# Editing a nanobody against the UPF0102 protein AKN88_09370

The starting design is a 117-residue nanobody that lies across a helical surface and neighbouring strand of its target, UPF0102 protein AKN88_09370 from Thiopseudomonas alkaliphila.

Starting nanobody: QVQLQESGGGLVQAGGSLRLSCAASGSIGEIAGMGWYRQAPGKQRELVAVIVGEIIAYADSVKGRFTISRDNAKNTVYLQMDSLRPEDTAVYYCNATIFRRRYYEYWGQGTQVTVSS

Target: MQPPNTRQLGQHYEVLAAQYLQRAGLALLQTNWSCRYGEIDLICGQDNLLIFVEVRFRRHHQWGGALESITALKQQKLTRSAQAFLQQHPHYQHLACRFDAVFISKMPDNSLDFNWIENAFGV

The two are predicted to dock like this:
Amino acid sequence: MQPPNTRQLGQHYEVLAAQYLQRAGLALLQTNWSCRYGEIDLICGQDNLLIFVEVRFRRHHQWGGALESITALKQQKLTRSAQAFLQQHPHYQHLACRFDAVFISKMPDNSLDFNWIENAFGV
Amino acid sequence: QVQLQESGGGLVQAGGSLRLSCAASGSIGEIAGMGWYRQAPGKQRELVAVIVGEIIAYADSVKGRFTISRDNAKNTVYLQMDSLRPEDTAVYYCNATIFRRRYYEYWGQGTQVTVSS
Repeated sequence: MQPPNTRQLGQHYEVLAAQYLQRAGLALLQTNWSCRYGEIDLICGQDNLLIFVEVRFRRHHQWGGALESITALKQQKLTRSAQAFLQQHPHYQHLACRFDAVFISKMPDNSLDFNWIENAFGV
Repeated sequence: QVQLQESGGGLVQAGGSLRLSCAASGSIGEIAGMGWYRQAPGKQRELVAVIVGEIIAYADSVKGRFTISRDNAKNTVYLQMDSLRPEDTAVYYCNATIFRRRYYEYWGQGTQVTVSS
């Protein structure tokens, strides 16, 4: 079990992913939205599209926690969380929905590699 | 090619306040984000506060006591630390993410904060 620092390192990269997506033209609607089924890292909008985003990072040193792949169980939790979000926010219910992922890796030259996968999984 | 210089650390009594500063210099493009991390002896480095664009995030342990701010003209981030507790004792590290066609991450050397009871 990773200590709270691993979770807070993830929060740092989630905020960086949010800015990355904003530069790509998405509107940021929510960060770290939680419900009893789980947590959604980012919720973005584009035109008539509501986009739920999972952020993952890969560490290149032994500090902090590990990022895990997006498993079928995680996909189910994200889907249930997105449904809960829509139930609590009726003004978004008419929008089409999509699940994206942003993978962030630290490179040896101190650069960060962002790999944004649209429609990372469907439901 | 980017240097981060922290200042403002020191010894303070519990309940007191300190203000940390971190100035970025060198081949600075656009600052995408700046923030503060801390590391107590024998513990892993943890996020304290970060500011990226208009987004601000705090660790739960410091919410309501610490305030992050920035001065874009000086490429400087500040951490106002109020109601300090002995568990806030740590080395505080500045972090910056710079955008120059790609994102780059830099760390300061750290500044010691010691809170006595």

Numbering is sequential along each chain and follows no antibody scheme. All structures and binding changes are computed predictions, not measurements.

In the binder's CDR1, E30 forms a salt bridge with target R23, and the A32 backbone hydrogen-bonds to target Q19. CDR2 covers target V15, L16 and L28, while framework Y37 meets target H12. In CDR3, Y103 and E105 pair backbone to backbone with target L112 and N110.

## Mutant 1

Problem: What does F99Y in CDR3 do?

Solution: Predicted binding is essentially unchanged. Either ring rests against target R23, and the added hydroxyl finds no partner. The starting design stays.

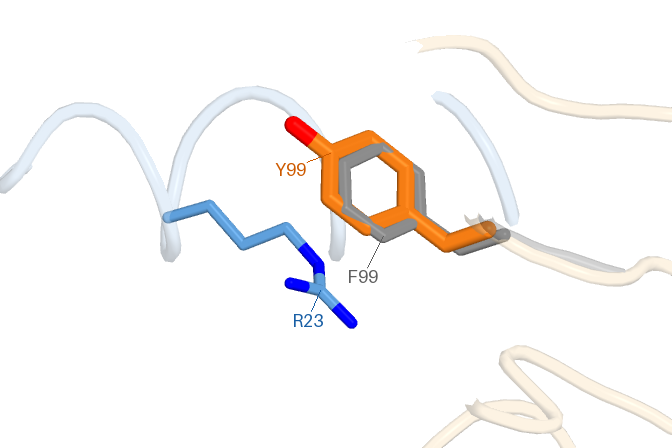
F99Y beside target R23, with the old side chain gray, the new one orange and target residues blue. Dashes in these pictures mark polar contacts in a single prediction; some don't hold up in repeat predictions, and the text doesn't count them.

## Mutant 2

Problem: How does the CDR3 pair Y103N/E105R fare?

Solution: Predicted binding is much weaker, and both edits are dropped. Besides their backbone pairing, binder Y103 packs against target L112 and F114, and E105 bonds to target Y13 and K106. The mutant cannot be placed reliably, so its contacts are unknown. Losing the ring or reversing the charge beside target K106 could each be responsible.

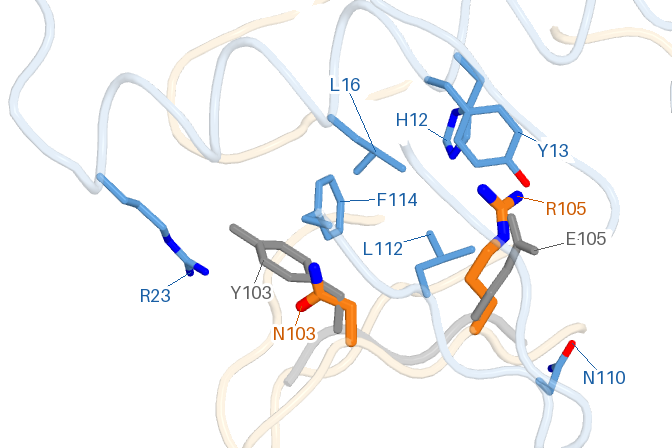
Y103N/E105R with target residues including Y13, R23, N110, L112 and F114.

## Mutant 3

Problem: What follows from N95R at the base of CDR3?

Solution: The modelled interface deteriorates, so N95 stays. Asparagine only grazes target H12, whereas arginine packs against it and hydrogen-bonds to target Y13. It also brings positive charge near target K106, and that repulsion may outweigh the added contacts.

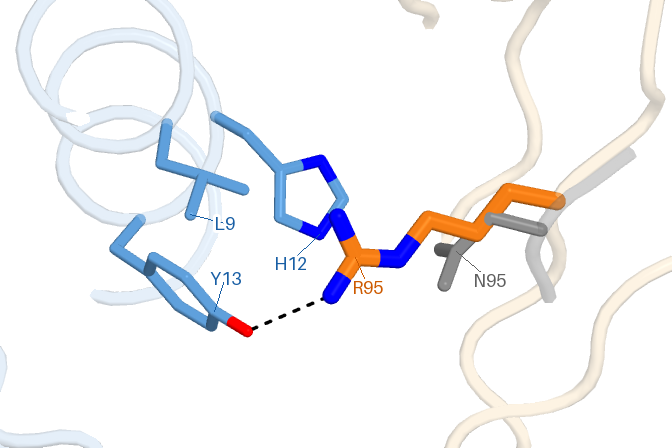
N95R with target L9, H12 and Y13.

## Mutant 4

Problem: V52M lengthens a hydrophobic CDR2 side chain. What happens?

Solution: Predicted binding is reduced, and the edit is discarded. Valine touches target V15, L16 and Q19, while methionine keeps only the first two. Coverage of Q19 may matter here.

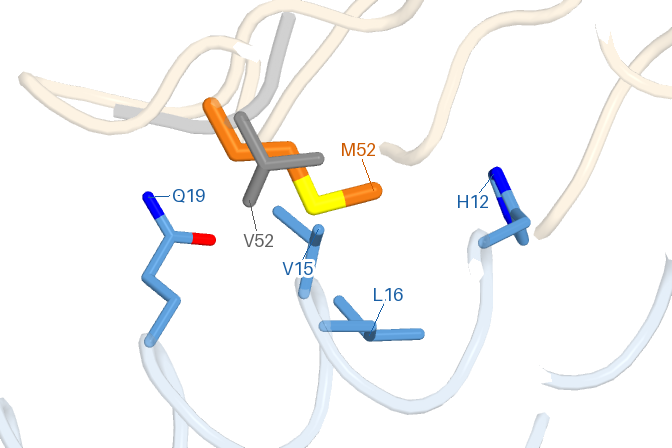
V52M with target H12, V15, L16 and Q19.

## Mutant 5

Problem: What is the effect of N95T in CDR3?

Solution: Predicted binding is improved, making this the best design so far. Threonine, like asparagine, hardly reaches target H12, but binder E105 gains packing against target Y13 and L112. The benefit may be indirect, with the β-branched threonine steadying the base of the loop.

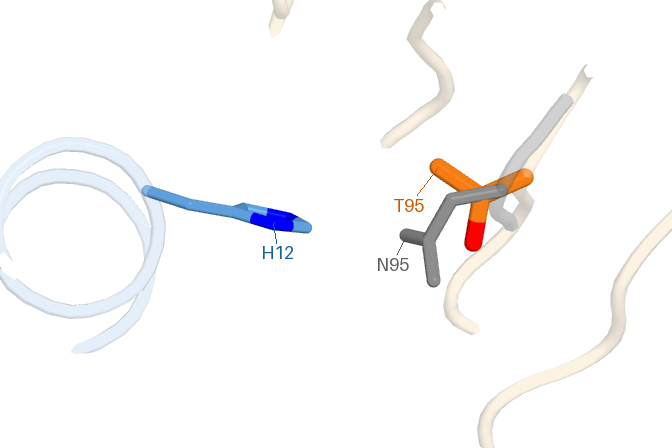
N95T beside target H12.

## Mutant 6

Problem: With N95T carried forward, what does V50L/F99Y do?

Solution: The modelled interaction stays about as strong, and neither edit is kept. In CDR2, leucine lies against target H12 as valine does, and the ring at binder position 99 still meets target R23. Added packing of binder L47 and A57 against target Q11 brings no evident benefit.

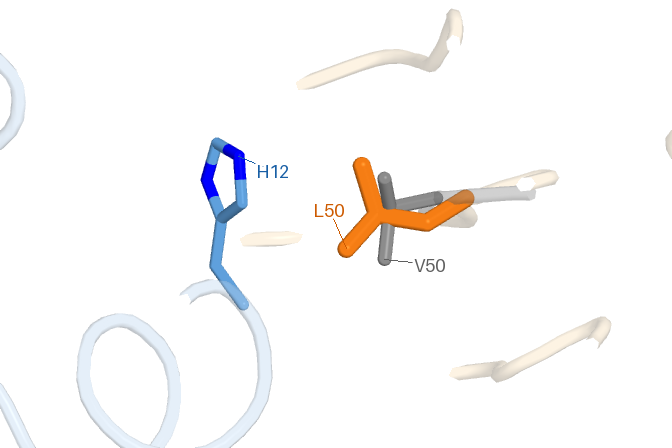
V50L beside target H12.

## Mutant 7

Problem: V50Y puts an aromatic ring into CDR2. How does it fare?

Solution: Predicted binding is about the same, so V50 stays. Tyrosine keeps the contact with target H12 and also reaches L16, but binder E46 loses its hydrogen bond to target Q8. The gains and loss may cancel.

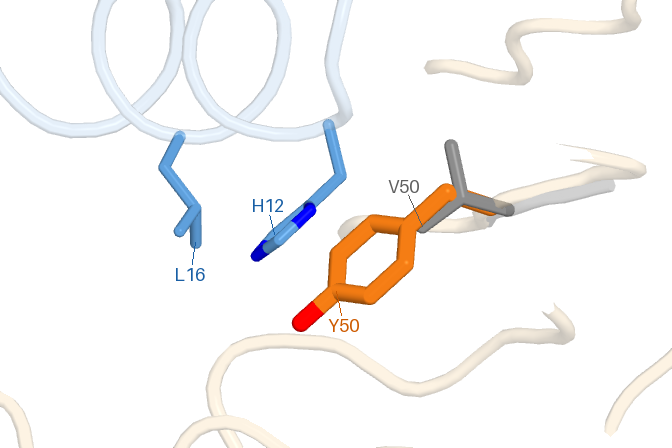
V50Y with target H12 and L16.

## Mutant 8

Problem: What comes of T97I/F99Y in CDR3?

Solution: The modelled interaction gets weaker, and the pair is dropped. The two positions still touch target L16 and R23, respectively, while the bond from binder E46 to target Q8 disappears. F99Y alone is neutral in the starting design, which casts suspicion on T97I, but the contacts offer no clear cause.

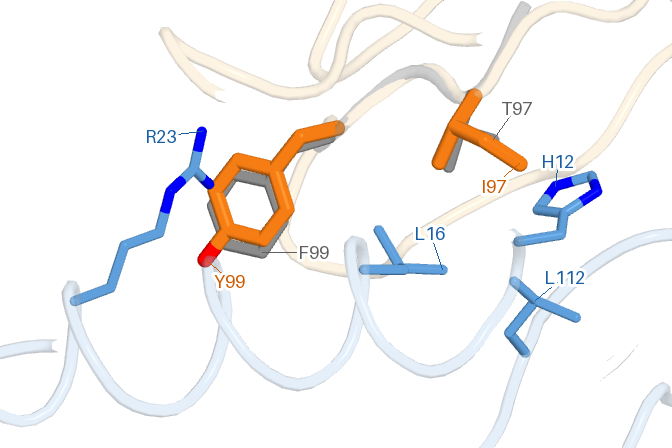
T97I/F99Y with target H12, L16, R23 and L112.

## Mutant 9

Problem: What does V50H in CDR2 do?

Solution: Predicted binding is sharply reduced, and valine remains. Histidine still meets target H12, but binder Y37 loses its packing there, and binder E46 its bond to target Q8. V50Y loses that bond without net harm, so the likelier cause is a polar imidazole disturbing the fit around H12.

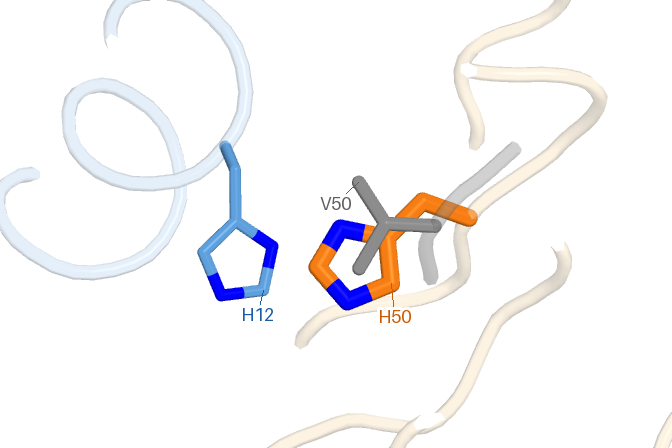
V50H beside target H12.

## Mutant 10

Problem: G53L adds a side chain in CDR2. What is the result?

Solution: The modelled interface deteriorates greatly, and the edit is rejected. Glycine skims target Q19, whereas leucine skims Q22, and the binder's A32 backbone loses its hydrogen bond to Q19. Leucine seems to unsettle this polar site while offering little in return.

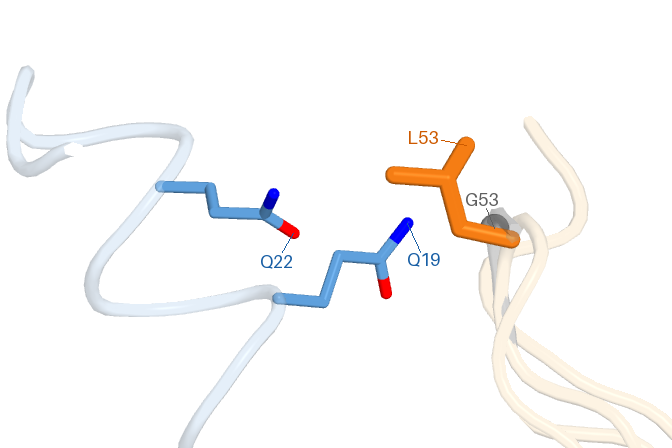
G53L with target Q19 and Q22.

## Mutant 11

Problem: T97E/Y103R introduces two charges into CDR3. What happens?

Solution: Predicted binding is weaker, so neither edit stays. Binder E97 still touches target L16 and adds a hydrogen bond to H12. Binder R103 keeps the backbone pairing and bonds to target Q19, but gives up packing against L112 and sits near positive R23. Binder F99 and E105 also lose packing. Repulsion and a looser loop are plausible causes, though neither edit is tested alone.

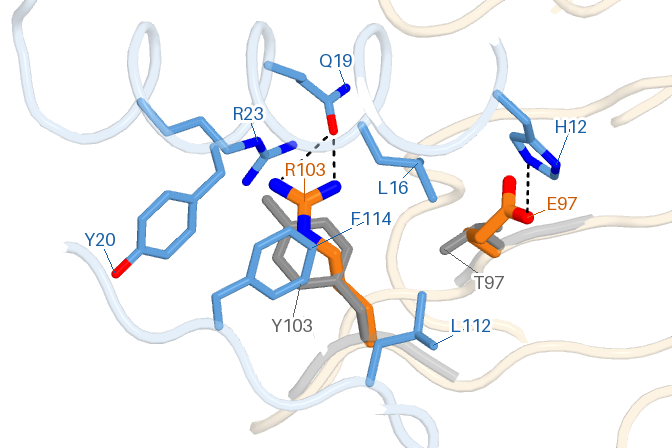
T97E/Y103R with target residues including H12, L16, Q19, R23, L112 and F114.

## Mutant 12

Problem: How does G53D in CDR2 fare?

Solution: The modelled interaction gets stronger, and G53D joins N95T in the best design so far. Where glycine scarcely contacts target Q19, aspartate packs against it and forms a hydrogen bond, and binder Y103 bonds to Q19 too. A short carboxylate appears well suited to this glutamine's amide.

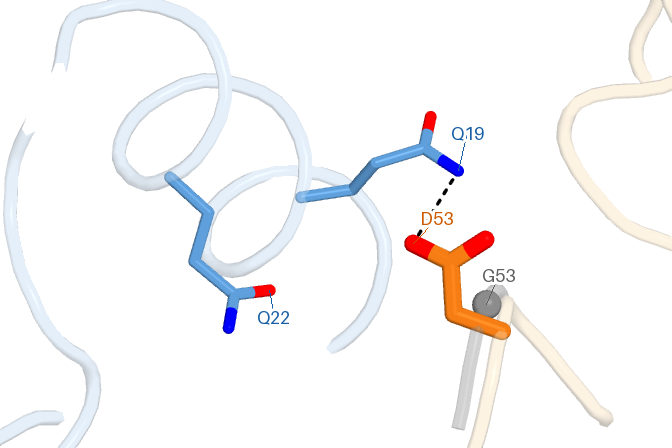
G53D with target Q19 and Q22.

## Mutant 13

Problem: What does V52Y in CDR2 do on top of G53D/N95T?

Solution: Predicted binding is effectively unchanged, and V52 stays. Tyrosine retains valine's contacts with target V15, L16 and Q19 and hydrogen-bonds to H12, while binder D53 gains a salt bridge to target R23. Perhaps offsetting this, binder T97 leaves target L16 and binder Y103 loses its bond to Q19.

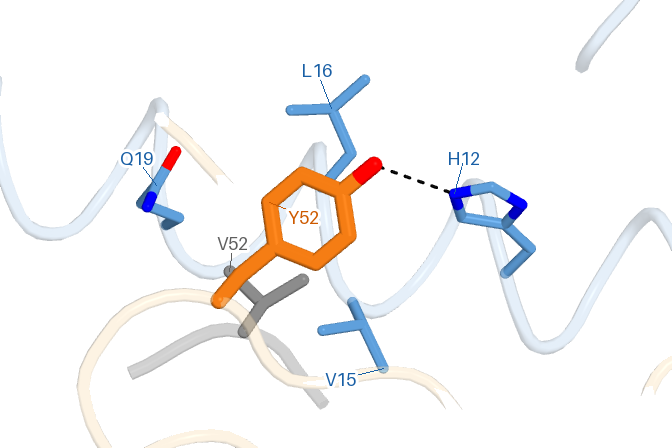
V52Y with target H12, V15, L16 and Q19.

## Mutant 14

Problem: What is the effect of D53Y in CDR2?

Solution: Predicted binding is far weaker, so aspartate is retained. Tyrosine packs against target Q19 but hydrogen-bonds to R23 instead. Binder A32 loses its bond to Q19, and binder E46 and L47 lose theirs to target Q8. As with leucine, bulk here seems to displace neighbouring contacts.

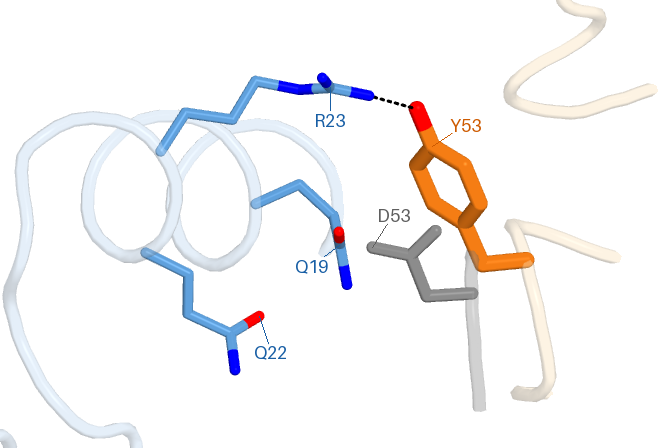
D53Y with target Q19, Q22 and R23.

## Mutant 15

Problem: What follows from the CDR2 pair I55L/Y58R?

Solution: The modelled interface improves, and both edits enter the best design so far. Leucine covers target V15 and L28 as isoleucine does, and arginine, like tyrosine, only brushes target Q11. Between them, binder A57 gains packing against target Q11 and V15. The segment may sit more snugly, but neither edit can be credited alone.

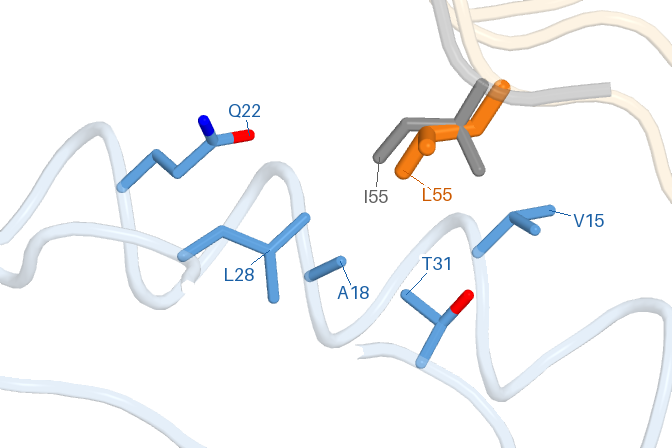
I55L with target V15, A18, Q22, L28 and T31.

## Mutant 16

Problem: With I55L/Y58R carried forward, what does T95Y in CDR3 do?

Solution: The modelled interaction holds about level, and T95 stays. Threonine has no consistent target contact here, while tyrosine packs against target H12 and hydrogen-bonds to it. That direct contact may simply replace threonine's indirect benefit.

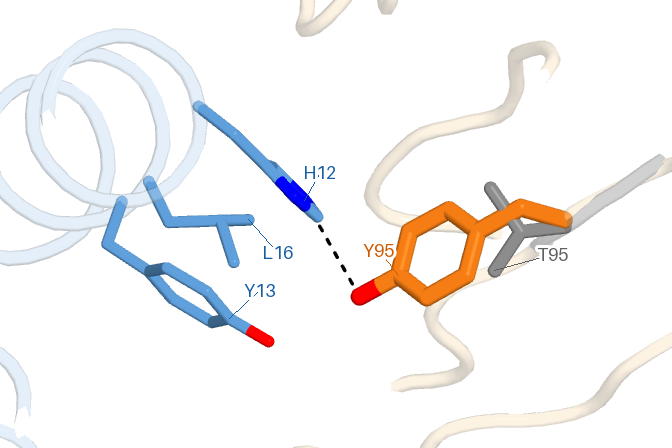
T95Y with target H12, Y13 and L16.

## Mutant 17

Problem: How does V52Y fare now that CDR2 also carries I55L/Y58R?

Solution: Predicted binding is again about unchanged, and the edit is left out. Tyrosine adds target H12 to valine's contacts, but binder T97 loses target L16, and target Q19 loses its packing with binder D53 and its bond to binder Y103. The ring seems to redistribute contacts without net gain.

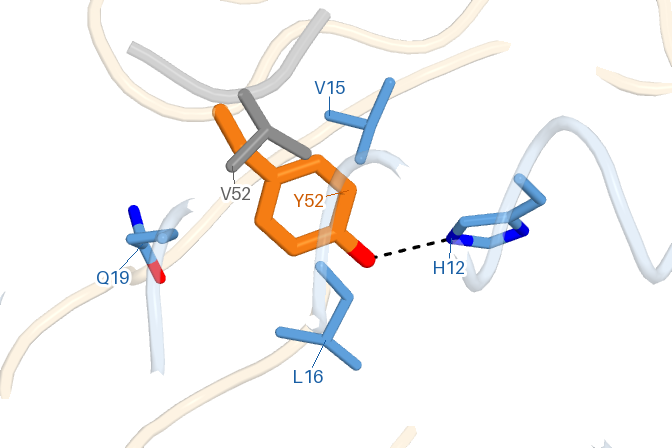
V52Y with target H12, V15, L16 and Q19.

## The overall best design and what the target wants

The overall best is mutant 15, carrying G53D/I55L/Y58R/N95T. Its predicted binding is much stronger than the starting design's, and its interface is modelled with confidence.

Final nanobody: QVQLQESGGGLVQAGGSLRLSCAASGSIGEIAGMGWYRQAPGKQRELVAVIVDELIARADSVKGRFTISRDNAKNTVYLQMDSLRPEDTAVYYCTATIFRRRYYEYWGQGTQVTVSS

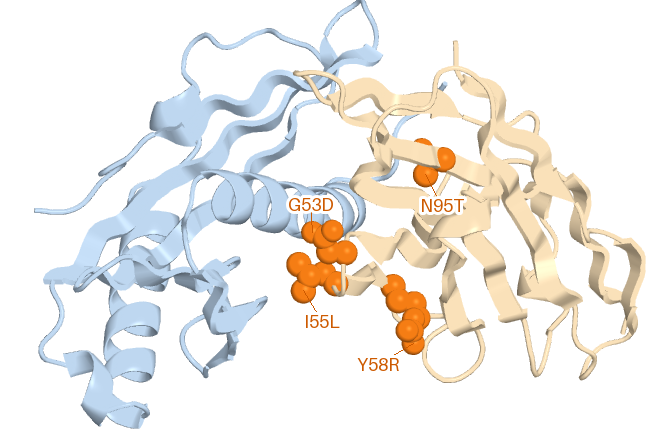
The final complex, with the target pale blue, the binder pale orange and the G53D/I55L/Y58R/N95T side chains as orange spheres.

The predictions favor a binder that covers target V15, L16 and L28 with hydrophobic side chains and satisfies the polar residues around them. In CDR2, that means valine or tyrosine at 52, a short aspartate at 53 for target Q19, and L55 together with R58. Binder E30, A32 and Y37 hold target R23, Q19 and H12, and position 50 accepts valine, leucine or tyrosine.

In CDR3, they favor threonine or tyrosine at 95, threonine at 97 and an aromatic ring at 99. Aromatic Y103 and acidic E105 appear to anchor the loop to the target's strand.

They disfavor bulk at binder position 53, histidine at 50, methionine at 52, and designs that bring positive charge near target K106 or R23. Extra contacts with target H12 do not by themselves improve predicted binding.